# Editing a nanobody against a DUF6189 family protein

The target is a DUF6189 family protein from *Actinomadura*, and the binder is a nanobody. Residues are numbered sequentially along each chain, not by an antibody scheme.

Target sequence: MRVEHRELARAIRCLPERFTDRLPDRALQRISIAASGGQWQQVLDDLIGSLHAHNQPVTAEERDQLRAALEALSLPTGPLHDLDMRH

Starting nanobody sequence: QVQLVESGGGVVQAGGSLRLSCAASGSFSRIFLMAWYRQAPGNVRRLVAAIAVPFNEINYEDSVRGRFTISRDNAENTVSLQMNSLKPEDTAIYYCNVLGLSARTGEKEESWGQGTQVTVSS

Nothing here has been measured in a laboratory: the structures are computed, and each effect is called from how a structure prediction model scores the interface.

## Alanine 52 to leucine

The first edit changes alanine 52 to leucine, in CDR2 of the nanobody. The variant is predicted to bind much more tightly than the starting design, and it becomes the parent. Ala52 only grazes the target's Glu7 and Ala11, while Leu52 lies firmly against Glu7 and Leu8. Nearby, the binder's Arg30 gains a salt bridge and a hydrogen bond with the target's Asp64. A likely reason is size: leucine offers far more nonpolar surface than alanine.

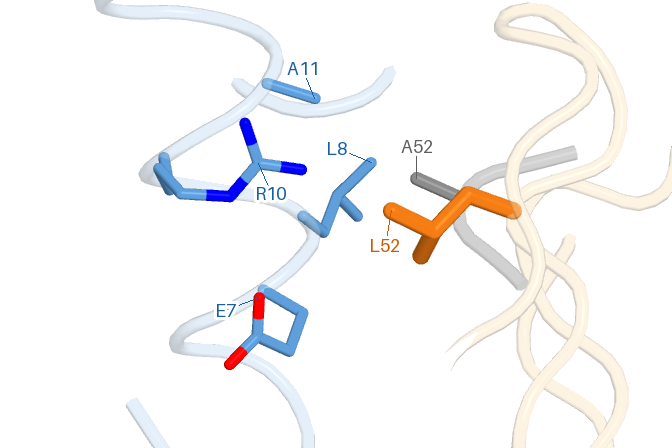
Alanine 52 to leucine, with the old side chain in gray, the new one in orange and the target's Glu7, Leu8, Arg10 and Ala11 in blue. In every panel, a dashed line is a polar contact in that particular model; some don't hold up in repeat predictions, and the text doesn't count them.

## Arginine 30 to serine, with glutamate 110 to aspartate

This variant pairs arginine 30 to serine, in CDR1, with glutamate 110 to aspartate, in CDR3. It is predicted to bind about as tightly as the parent, which stays in place. Arg30 forms salt bridges with the target's Asp64 and Glu71; Ser30 keeps just a hydrogen bond to Glu71. Asp110 loses the hydrogen bond that Glu110 makes to the target's His5, perhaps because its side chain is shorter. The contacts alone do not explain why so much can be lost at so little predicted cost, and the pair leaves each edit's share unknown.

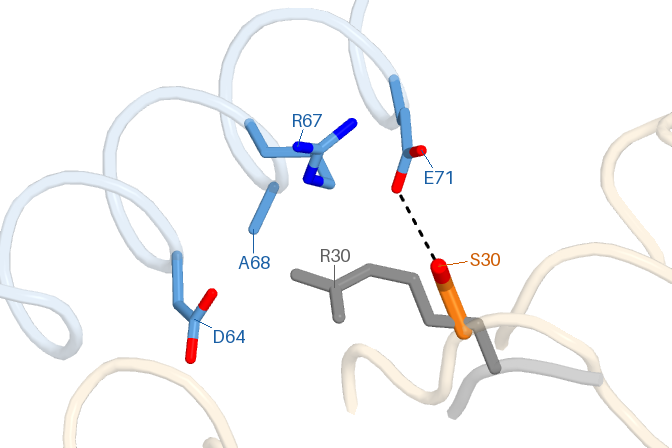
Arginine 30 to serine, shown with the target's Asp64, Arg67, Ala68 and Glu71.

## Leucine 101 to lysine

Here leucine 101, in CDR3, changes to lysine. The variant is predicted to bind much more weakly, so the parent is kept. Leu101 rests against the target's Glu71, and Lys101 forms a salt bridge with that same residue. On paper this looks like a gain, yet Arg30 loses its own salt bridge with Asp64. One inference is that a charged side chain here costs more than its new salt bridge returns.

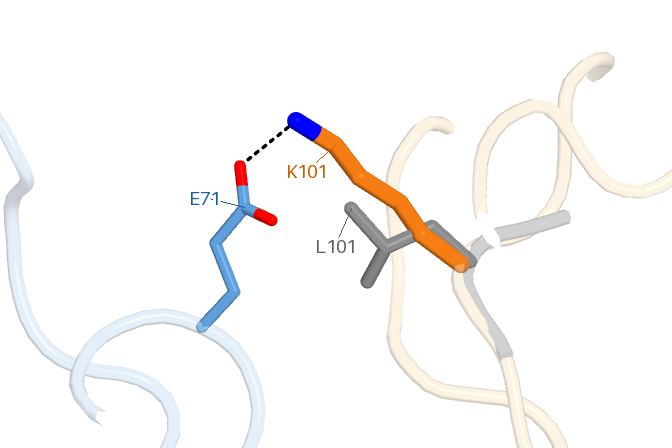
Leucine 101 to lysine, shown with the target's Glu71.

## Alanine 103 to serine

Alanine 103 to serine is another CDR3 edit. Its predicted binding is essentially unchanged, and the parent stays. Neither Ala103 nor Ser103 has a steady contact with the target, so a small change of polarity here probably has little to act on.

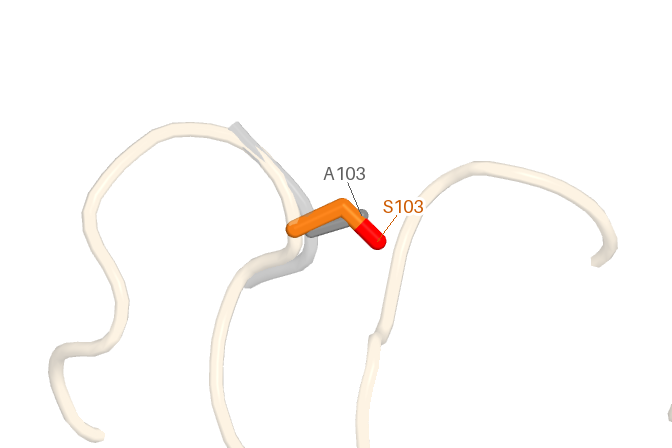
Alanine 103 to serine, with no target residue close enough to be drawn.

## Proline 54 to serine

In CDR2, proline 54 changes to serine. The variant is predicted to bind about equally well, so it is not carried forward. Pro54 touches the target's Ala68, and its backbone hydrogen-bonds to Gln65. Ser54 keeps that backbone bond, gives up Ala68, and gains a hydrogen bond to Asp64. Meanwhile Arg30 loses its hydrogen bond to the backbone of Asp64. The even result may reflect a trade, with one polar contact to Asp64 replacing another.

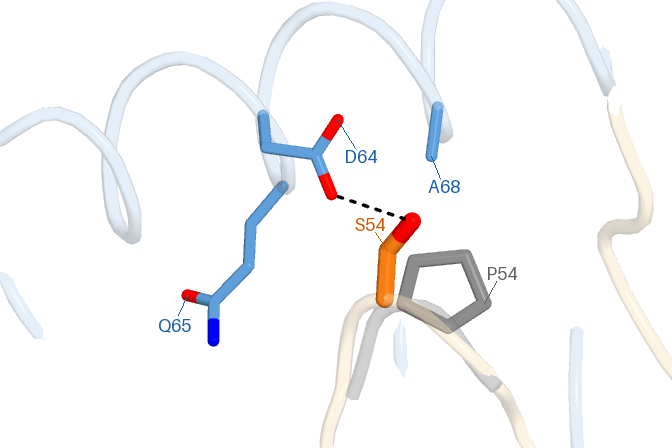
Proline 54 to serine, shown with the target's Asp64, Gln65 and Ala68.

## Phenylalanine 55 to threonine

The next edit, also in CDR2, is phenylalanine 55 to threonine. The prediction is much weaker binding, and the parent remains. Phe55 lies across the target's Leu8, Ala11 and Gln65. With Thr55 the model no longer places the nanobody reliably, so no new contacts can be read. Threonine is smaller and more polar than phenylalanine, and probably cannot cover the same nonpolar patch.

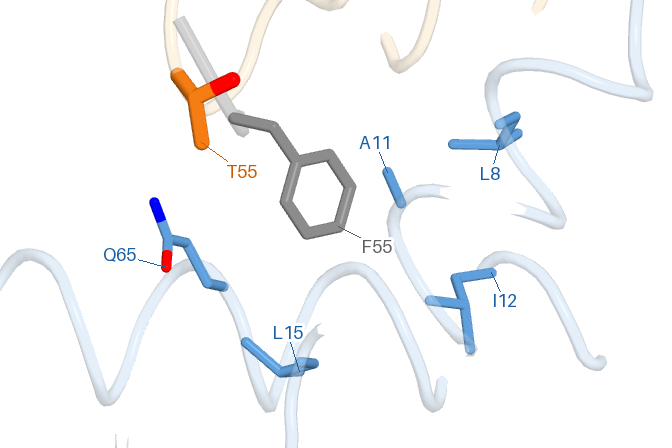
Phenylalanine 55 to threonine, with the variant laid onto the earlier design's pose beside the target's Leu8, Ala11, Ile12, Leu15 and Gln65.

## Leucine 101 to arginine

Position 101 returns, this time as leucine 101 to arginine. This variant, too, is predicted to bind much more weakly than the parent, which is retained. Leu101 sits against the target's Glu71, but the pose with Arg101 is too uncertain to show what replaces that contact. Like lysine, arginine puts a long, charged side chain where a nonpolar one sat, and that is the likeliest problem.

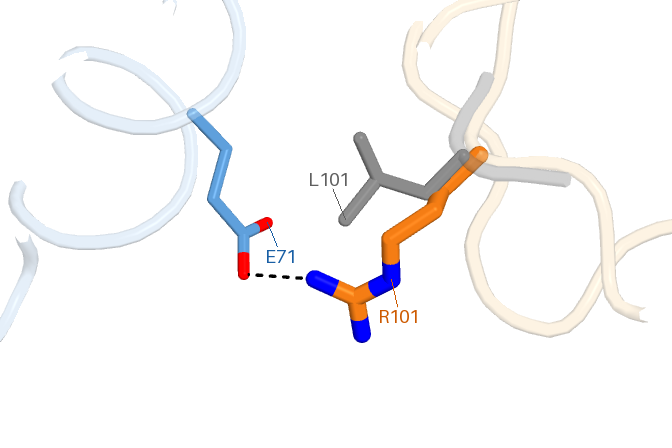
Leucine 101 to arginine, shown with the target's Glu71.

## Glutamate 57 to leucine, with leucine 101 to arginine

This variant repeats leucine 101 to arginine and adds glutamate 57 to leucine, in CDR2. It is predicted to bind much more weakly, and the parent stands. Glu57 forms a salt bridge with the target's Arg10, which an uncharged leucine cannot make. The arginine edit alone already has a large predicted cost, however, so the effect of Leu57 stays hidden. The model finds no dependable pose for the pair.

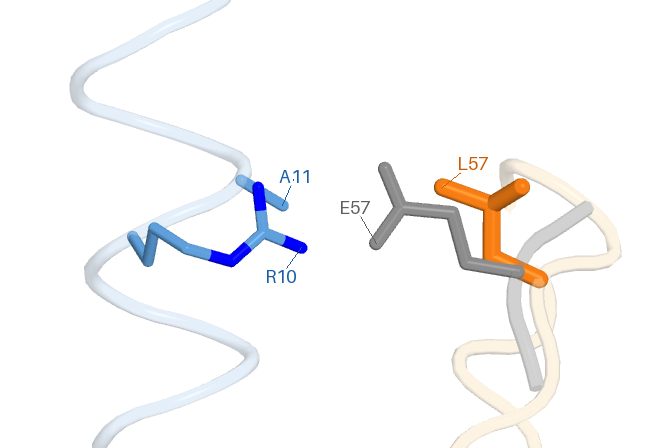
Glutamate 57 to leucine, with the variant laid onto the earlier design's pose beside the target's Arg10 and Ala11.

## Arginine 30 to lysine

Arginine 30 to lysine keeps the positive charge in CDR1. The variant is predicted to bind more weakly, though the drop is not among the largest, and the parent is unchanged. Arg30 reaches both Asp64 and Glu71 on the target. Lys30 keeps the salt bridge with Glu71, loses both contacts with Asp64, and sits close to the target's Arg67, which carries the same charge. Repulsion from Arg67, no longer offset by Asp64, is a plausible cause.

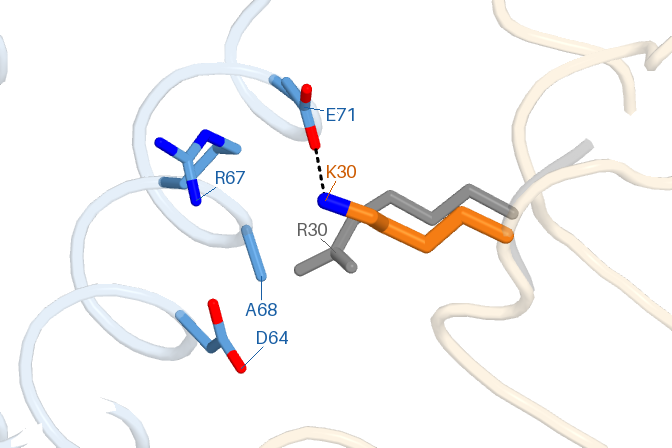
Arginine 30 to lysine, shown with the target's Asp64, Arg67, Ala68 and Glu71.

## Phenylalanine 32 to arginine

Phenylalanine 32, in CDR1, changes to arginine. Predicted binding becomes much weaker, and the parent is kept. Phe32 lies against the target's Ala68, Glu71 and Ala72. Arg32 keeps Ala68 and gains a salt bridge with Glu71, but loses the contact with Ala72. Its neighbor Arg30 loses the salt bridge with Asp64 and ends up near the like-charged Arg67. A second positive charge probably crowds this corner, where a nonpolar ring sat before.

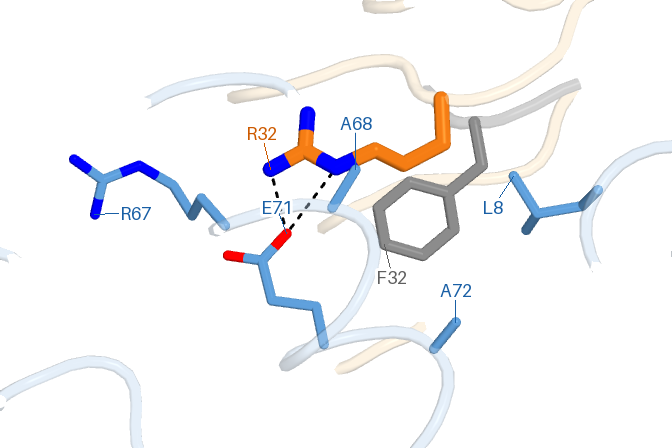
Phenylalanine 32 to arginine, shown with the target's Leu8, Arg67, Ala68, Glu71 and Ala72.

## Phenylalanine 55 to alanine

Phenylalanine 55 to alanine removes the ring but keeps the position nonpolar. The variant is predicted to bind much more weakly, so the parent holds. Phe55's contacts with the target's Leu8, Ala11 and Gln65 have no readable replacement, because the predicted pose is unreliable. Since alanine is nonpolar too, the loss is more likely one of size than of polarity.

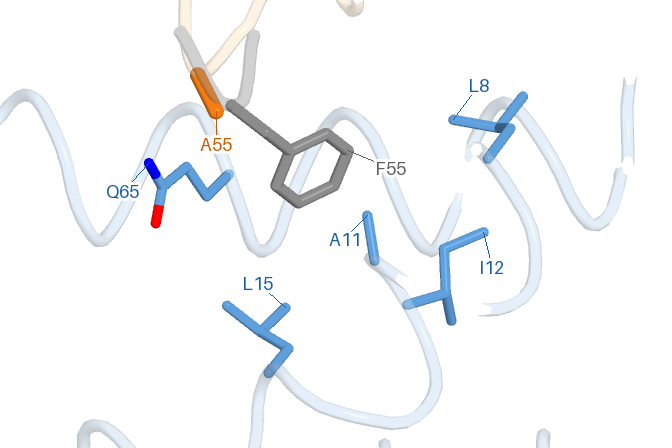
Phenylalanine 55 to alanine, with the variant laid onto the earlier design's pose beside the target's Leu8, Ala11, Ile12, Leu15 and Gln65.

## Leucine 52 to glutamate, with phenylalanine 55 to leucine

Two CDR2 edits come together: leucine 52 to glutamate and phenylalanine 55 to leucine. The pair is predicted to bind much more weakly, and the parent stays. Leu52 touches the target's Glu7 and Leu8, so a glutamate there would likely bring one negative charge toward another. Leu55 is nonpolar but lacks the aromatic ring. The pose is not trustworthy, and the two effects cannot be separated.

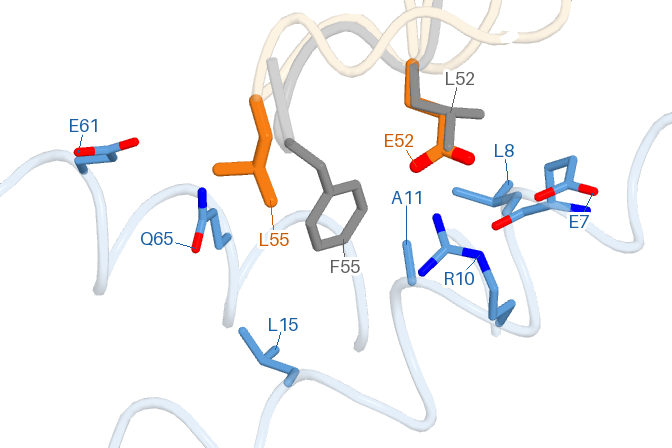
Leucine 52 to glutamate and phenylalanine 55 to leucine, with the variant laid onto the earlier design's pose beside the target's Glu7, Leu8, Arg10, Ala11, Leu15, Glu61 and Gln65.

## Arginine 30 to serine, with phenylalanine 55 to proline

Arginine 30 to serine comes back, now joined by phenylalanine 55 to proline. Much weaker binding is predicted, and the parent is not replaced. Serine 30 appeared earlier in a variant that roughly matched the parent, so the proline is the stronger suspect, though this pair does not prove it. Proline is smaller than phenylalanine and has no aromatic ring to cover Leu8 and Ala11. Again the model settles on no clear pose.

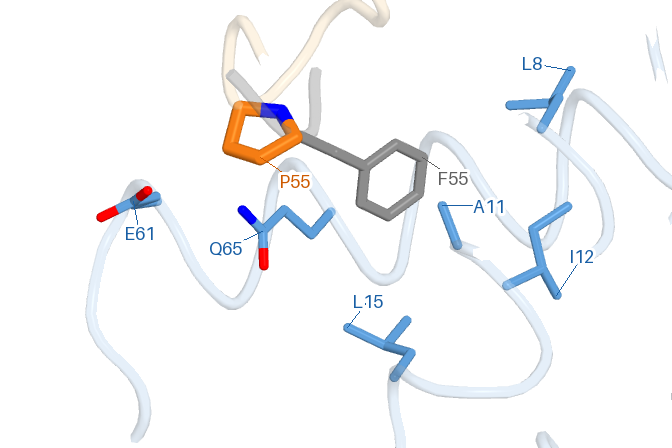
Phenylalanine 55 to proline, with the variant laid onto the earlier design's pose beside the target's Leu8, Ala11, Ile12, Leu15, Glu61 and Gln65.

## Leucine 101 to phenylalanine

Leucine 101 to phenylalanine swaps one nonpolar side chain for a larger one. The variant is predicted to bind much more weakly, and the parent remains. Phe101 still rests against the target's Glu71, as Leu101 does. The losses lie elsewhere: Arg30 gives up its contacts with Asp64, and Phe32 its contact with Ala72. The bulkier ring may be disturbing these CDR1 neighbors.

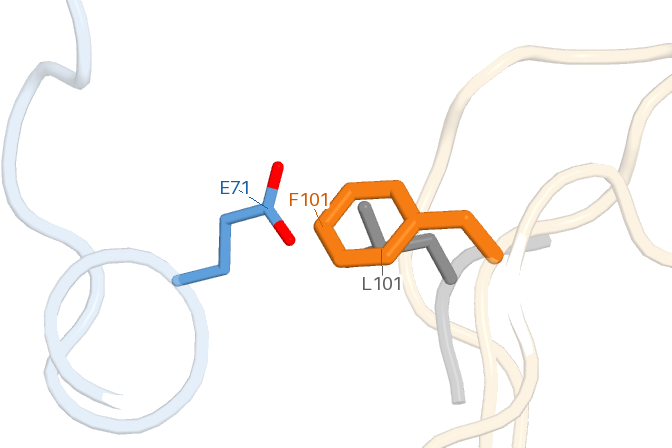
Leucine 101 to phenylalanine, shown with the target's Glu71.

## Arginine 30 to phenylalanine, with leucine 52 to alanine

This variant combines arginine 30 to phenylalanine with leucine 52 to alanine, which undoes the first edit of the series. It is predicted to bind much more weakly than the parent, which is kept. Phe30 cannot form the salt bridges that Arg30 makes with Asp64 and Glu71, and Ala52 has less surface to offer Glu7 and Leu8. Either loss could matter. The pose is unclear, and the pair does not divide the blame.

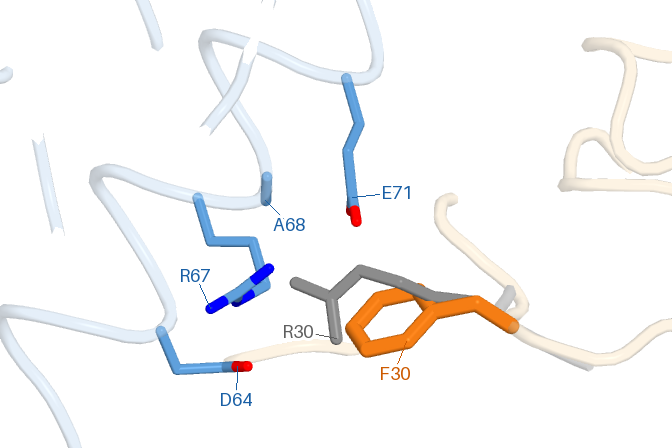
Arginine 30 to phenylalanine, with the variant laid onto the earlier design's pose beside the target's Asp64, Arg67, Ala68 and Glu71.

## Leucine 33 to phenylalanine, with glutamate 107 to arginine

Leucine 33 to phenylalanine, in CDR1, is paired with glutamate 107 to arginine, in CDR3. The variant is predicted to bind more tightly, and it becomes the new parent. Leu33 has only a light contact with the target's His5, whereas Phe33 sits squarely against it. Leu99 moves from His5 to Glu4, and Lys108 also reaches Glu4. In exchange, Leu52 loses Leu8 and Asn59 loses Glu7. The larger aromatic ring probably helps cover His5. Neither Glu107 nor Arg107 has a steady contact, but its share remains untested.

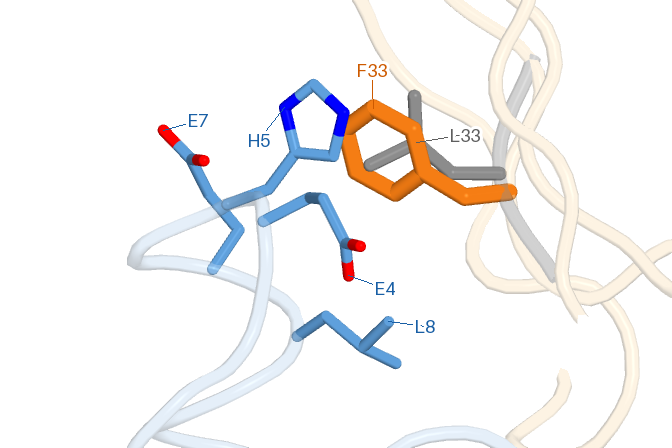
Leucine 33 to phenylalanine, shown with the target's Glu4, His5, Glu7 and Leu8.

## Arginine 30 to tyrosine, with asparagine 97 to threonine

Against the new parent, arginine 30 changes to tyrosine and asparagine 97, in CDR3, to threonine. The variant is predicted to bind much more weakly and is not carried forward. Tyr30 makes only faint contact with the target where Arg30 has salt bridges to Asp64 and Glu71. Thr97 loses the hydrogen bond that Asn97 makes to His5. Losing polar contacts at both sites is a reasonable explanation, but the edits cannot be told apart.

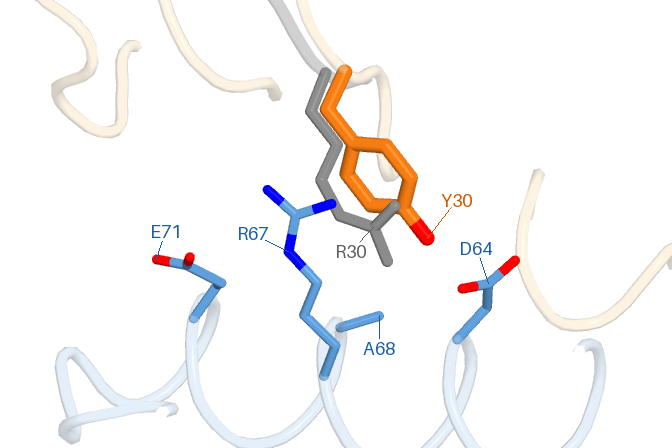
Arginine 30 to tyrosine, shown with the target's Asp64, Arg67, Ala68 and Glu71.

## Glutamate 57 to arginine, with leucine 101 to isoleucine

Glutamate 57 to arginine reverses a charge in CDR2, while leucine 101 to isoleucine is a subtle change of shape in CDR3. Together they are predicted to bind much more weakly, and the parent stays. Glu57 pairs with the target's Arg10, so an arginine there would likely meet a like charge. Isoleucine is as nonpolar as leucine but branches differently. With no reliable pose, its contribution is unknown.

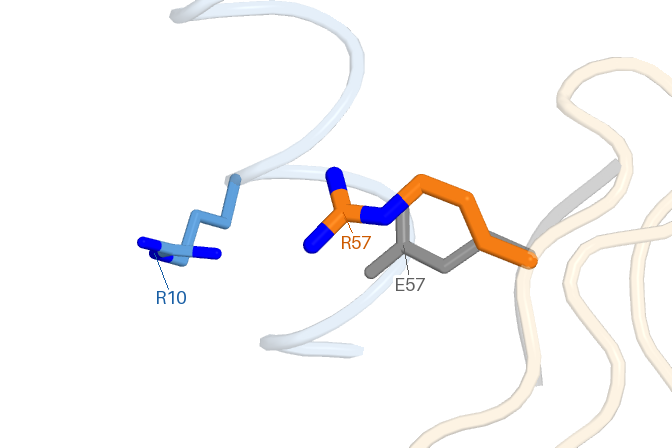
Glutamate 57 to arginine, shown with the target's Arg10.

## Phenylalanine 33 to leucine, with asparagine 97 to aspartate

Phenylalanine 33 to leucine restores the original CDR1 residue, alongside asparagine 97 to aspartate. The variant is predicted to bind more weakly, and the parent is retained. Leu33 still touches His5, and Asp97 still hydrogen-bonds to it. However, the binder's Tyr37 loses its contacts with His5, and Arg30 drifts close to the like-charged Arg67. Leucine's smaller, non-aromatic side chain may support the His5 side less well, though the aspartate could share the blame.

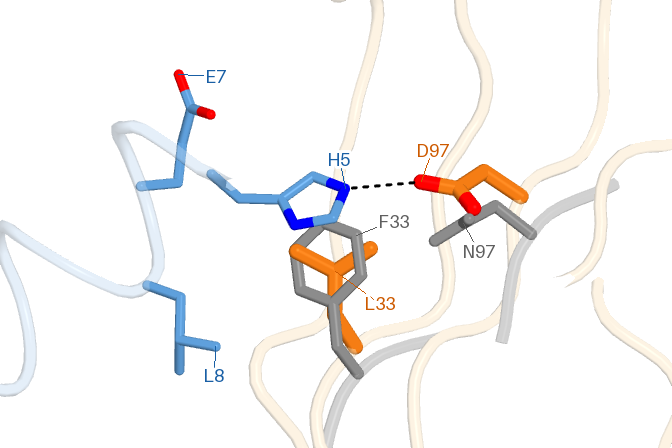
Phenylalanine 33 to leucine and asparagine 97 to aspartate, shown with the target's His5, Glu7 and Leu8.

## The best design

The best design carries three edits: alanine 52 to leucine, leucine 33 to phenylalanine and glutamate 107 to arginine. It is predicted to bind much more tightly than the starting nanobody, with a confidently modelled interface.

Final nanobody sequence: QVQLVESGGGVVQAGGSLRLSCAASGSFSRIFFMAWYRQAPGNVRRLVAAILVPFNEINYEDSVRGRFTISRDNAENTVSLQMNSLKPEDTAIYYCNVLGLSARTGRKEESWGQGTQVTVSS

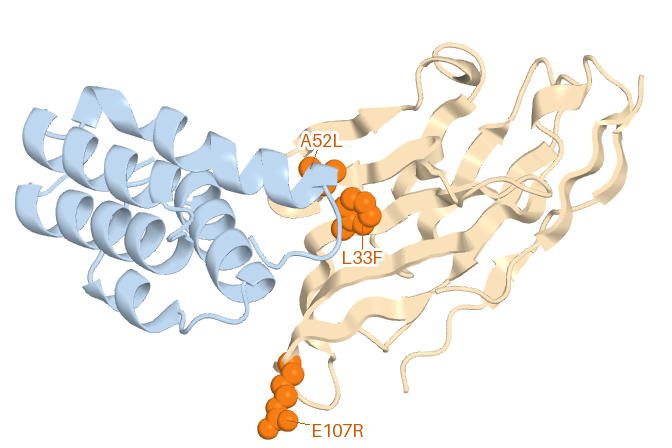
The whole final complex, with the target in pale blue, the nanobody in pale orange and the side chains that differ from the start as orange spheres.

## What this target wants from a binder

The predictions favor a nonpolar center with polar contacts around it. Position 55 has the clearest demand: phenylalanine covers Leu8 and Ala11, and every replacement tried, whether smaller, more polar or merely non-aromatic, comes with a large predicted loss, although leucine and proline were tested only in pairs. Position 52 favors leucine over alanine beside Glu7 and Leu8. Glutamate there looks unwise, but was never tested alone.

Near Glu71, position 101 favors leucine itself. Lysine, arginine and phenylalanine each fail alone in the predictions, so neither added charge nor added bulk is welcome; isoleucine remains unresolved. Position 32 favors phenylalanine over arginine. The acidic Glu71 invites positive charge, but a new salt bridge does not make up for a lost nonpolar fit at either position.

At position 30, arginine is the safest choice, since it reaches Asp64 and Glu71 despite the nearby Arg67. Lysine is predicted to be weaker, while serine holds level in one pair, so the charge is useful rather than clearly essential. Around His5, phenylalanine 33 and asparagine 97 are favored, with the doubt that comes from paired edits. Glutamate 57 suits Arg10, and reversing its charge is best avoided, though that too was tested only in company. Positions 54 and 103 tolerate serine, which leaves them free for other design goals.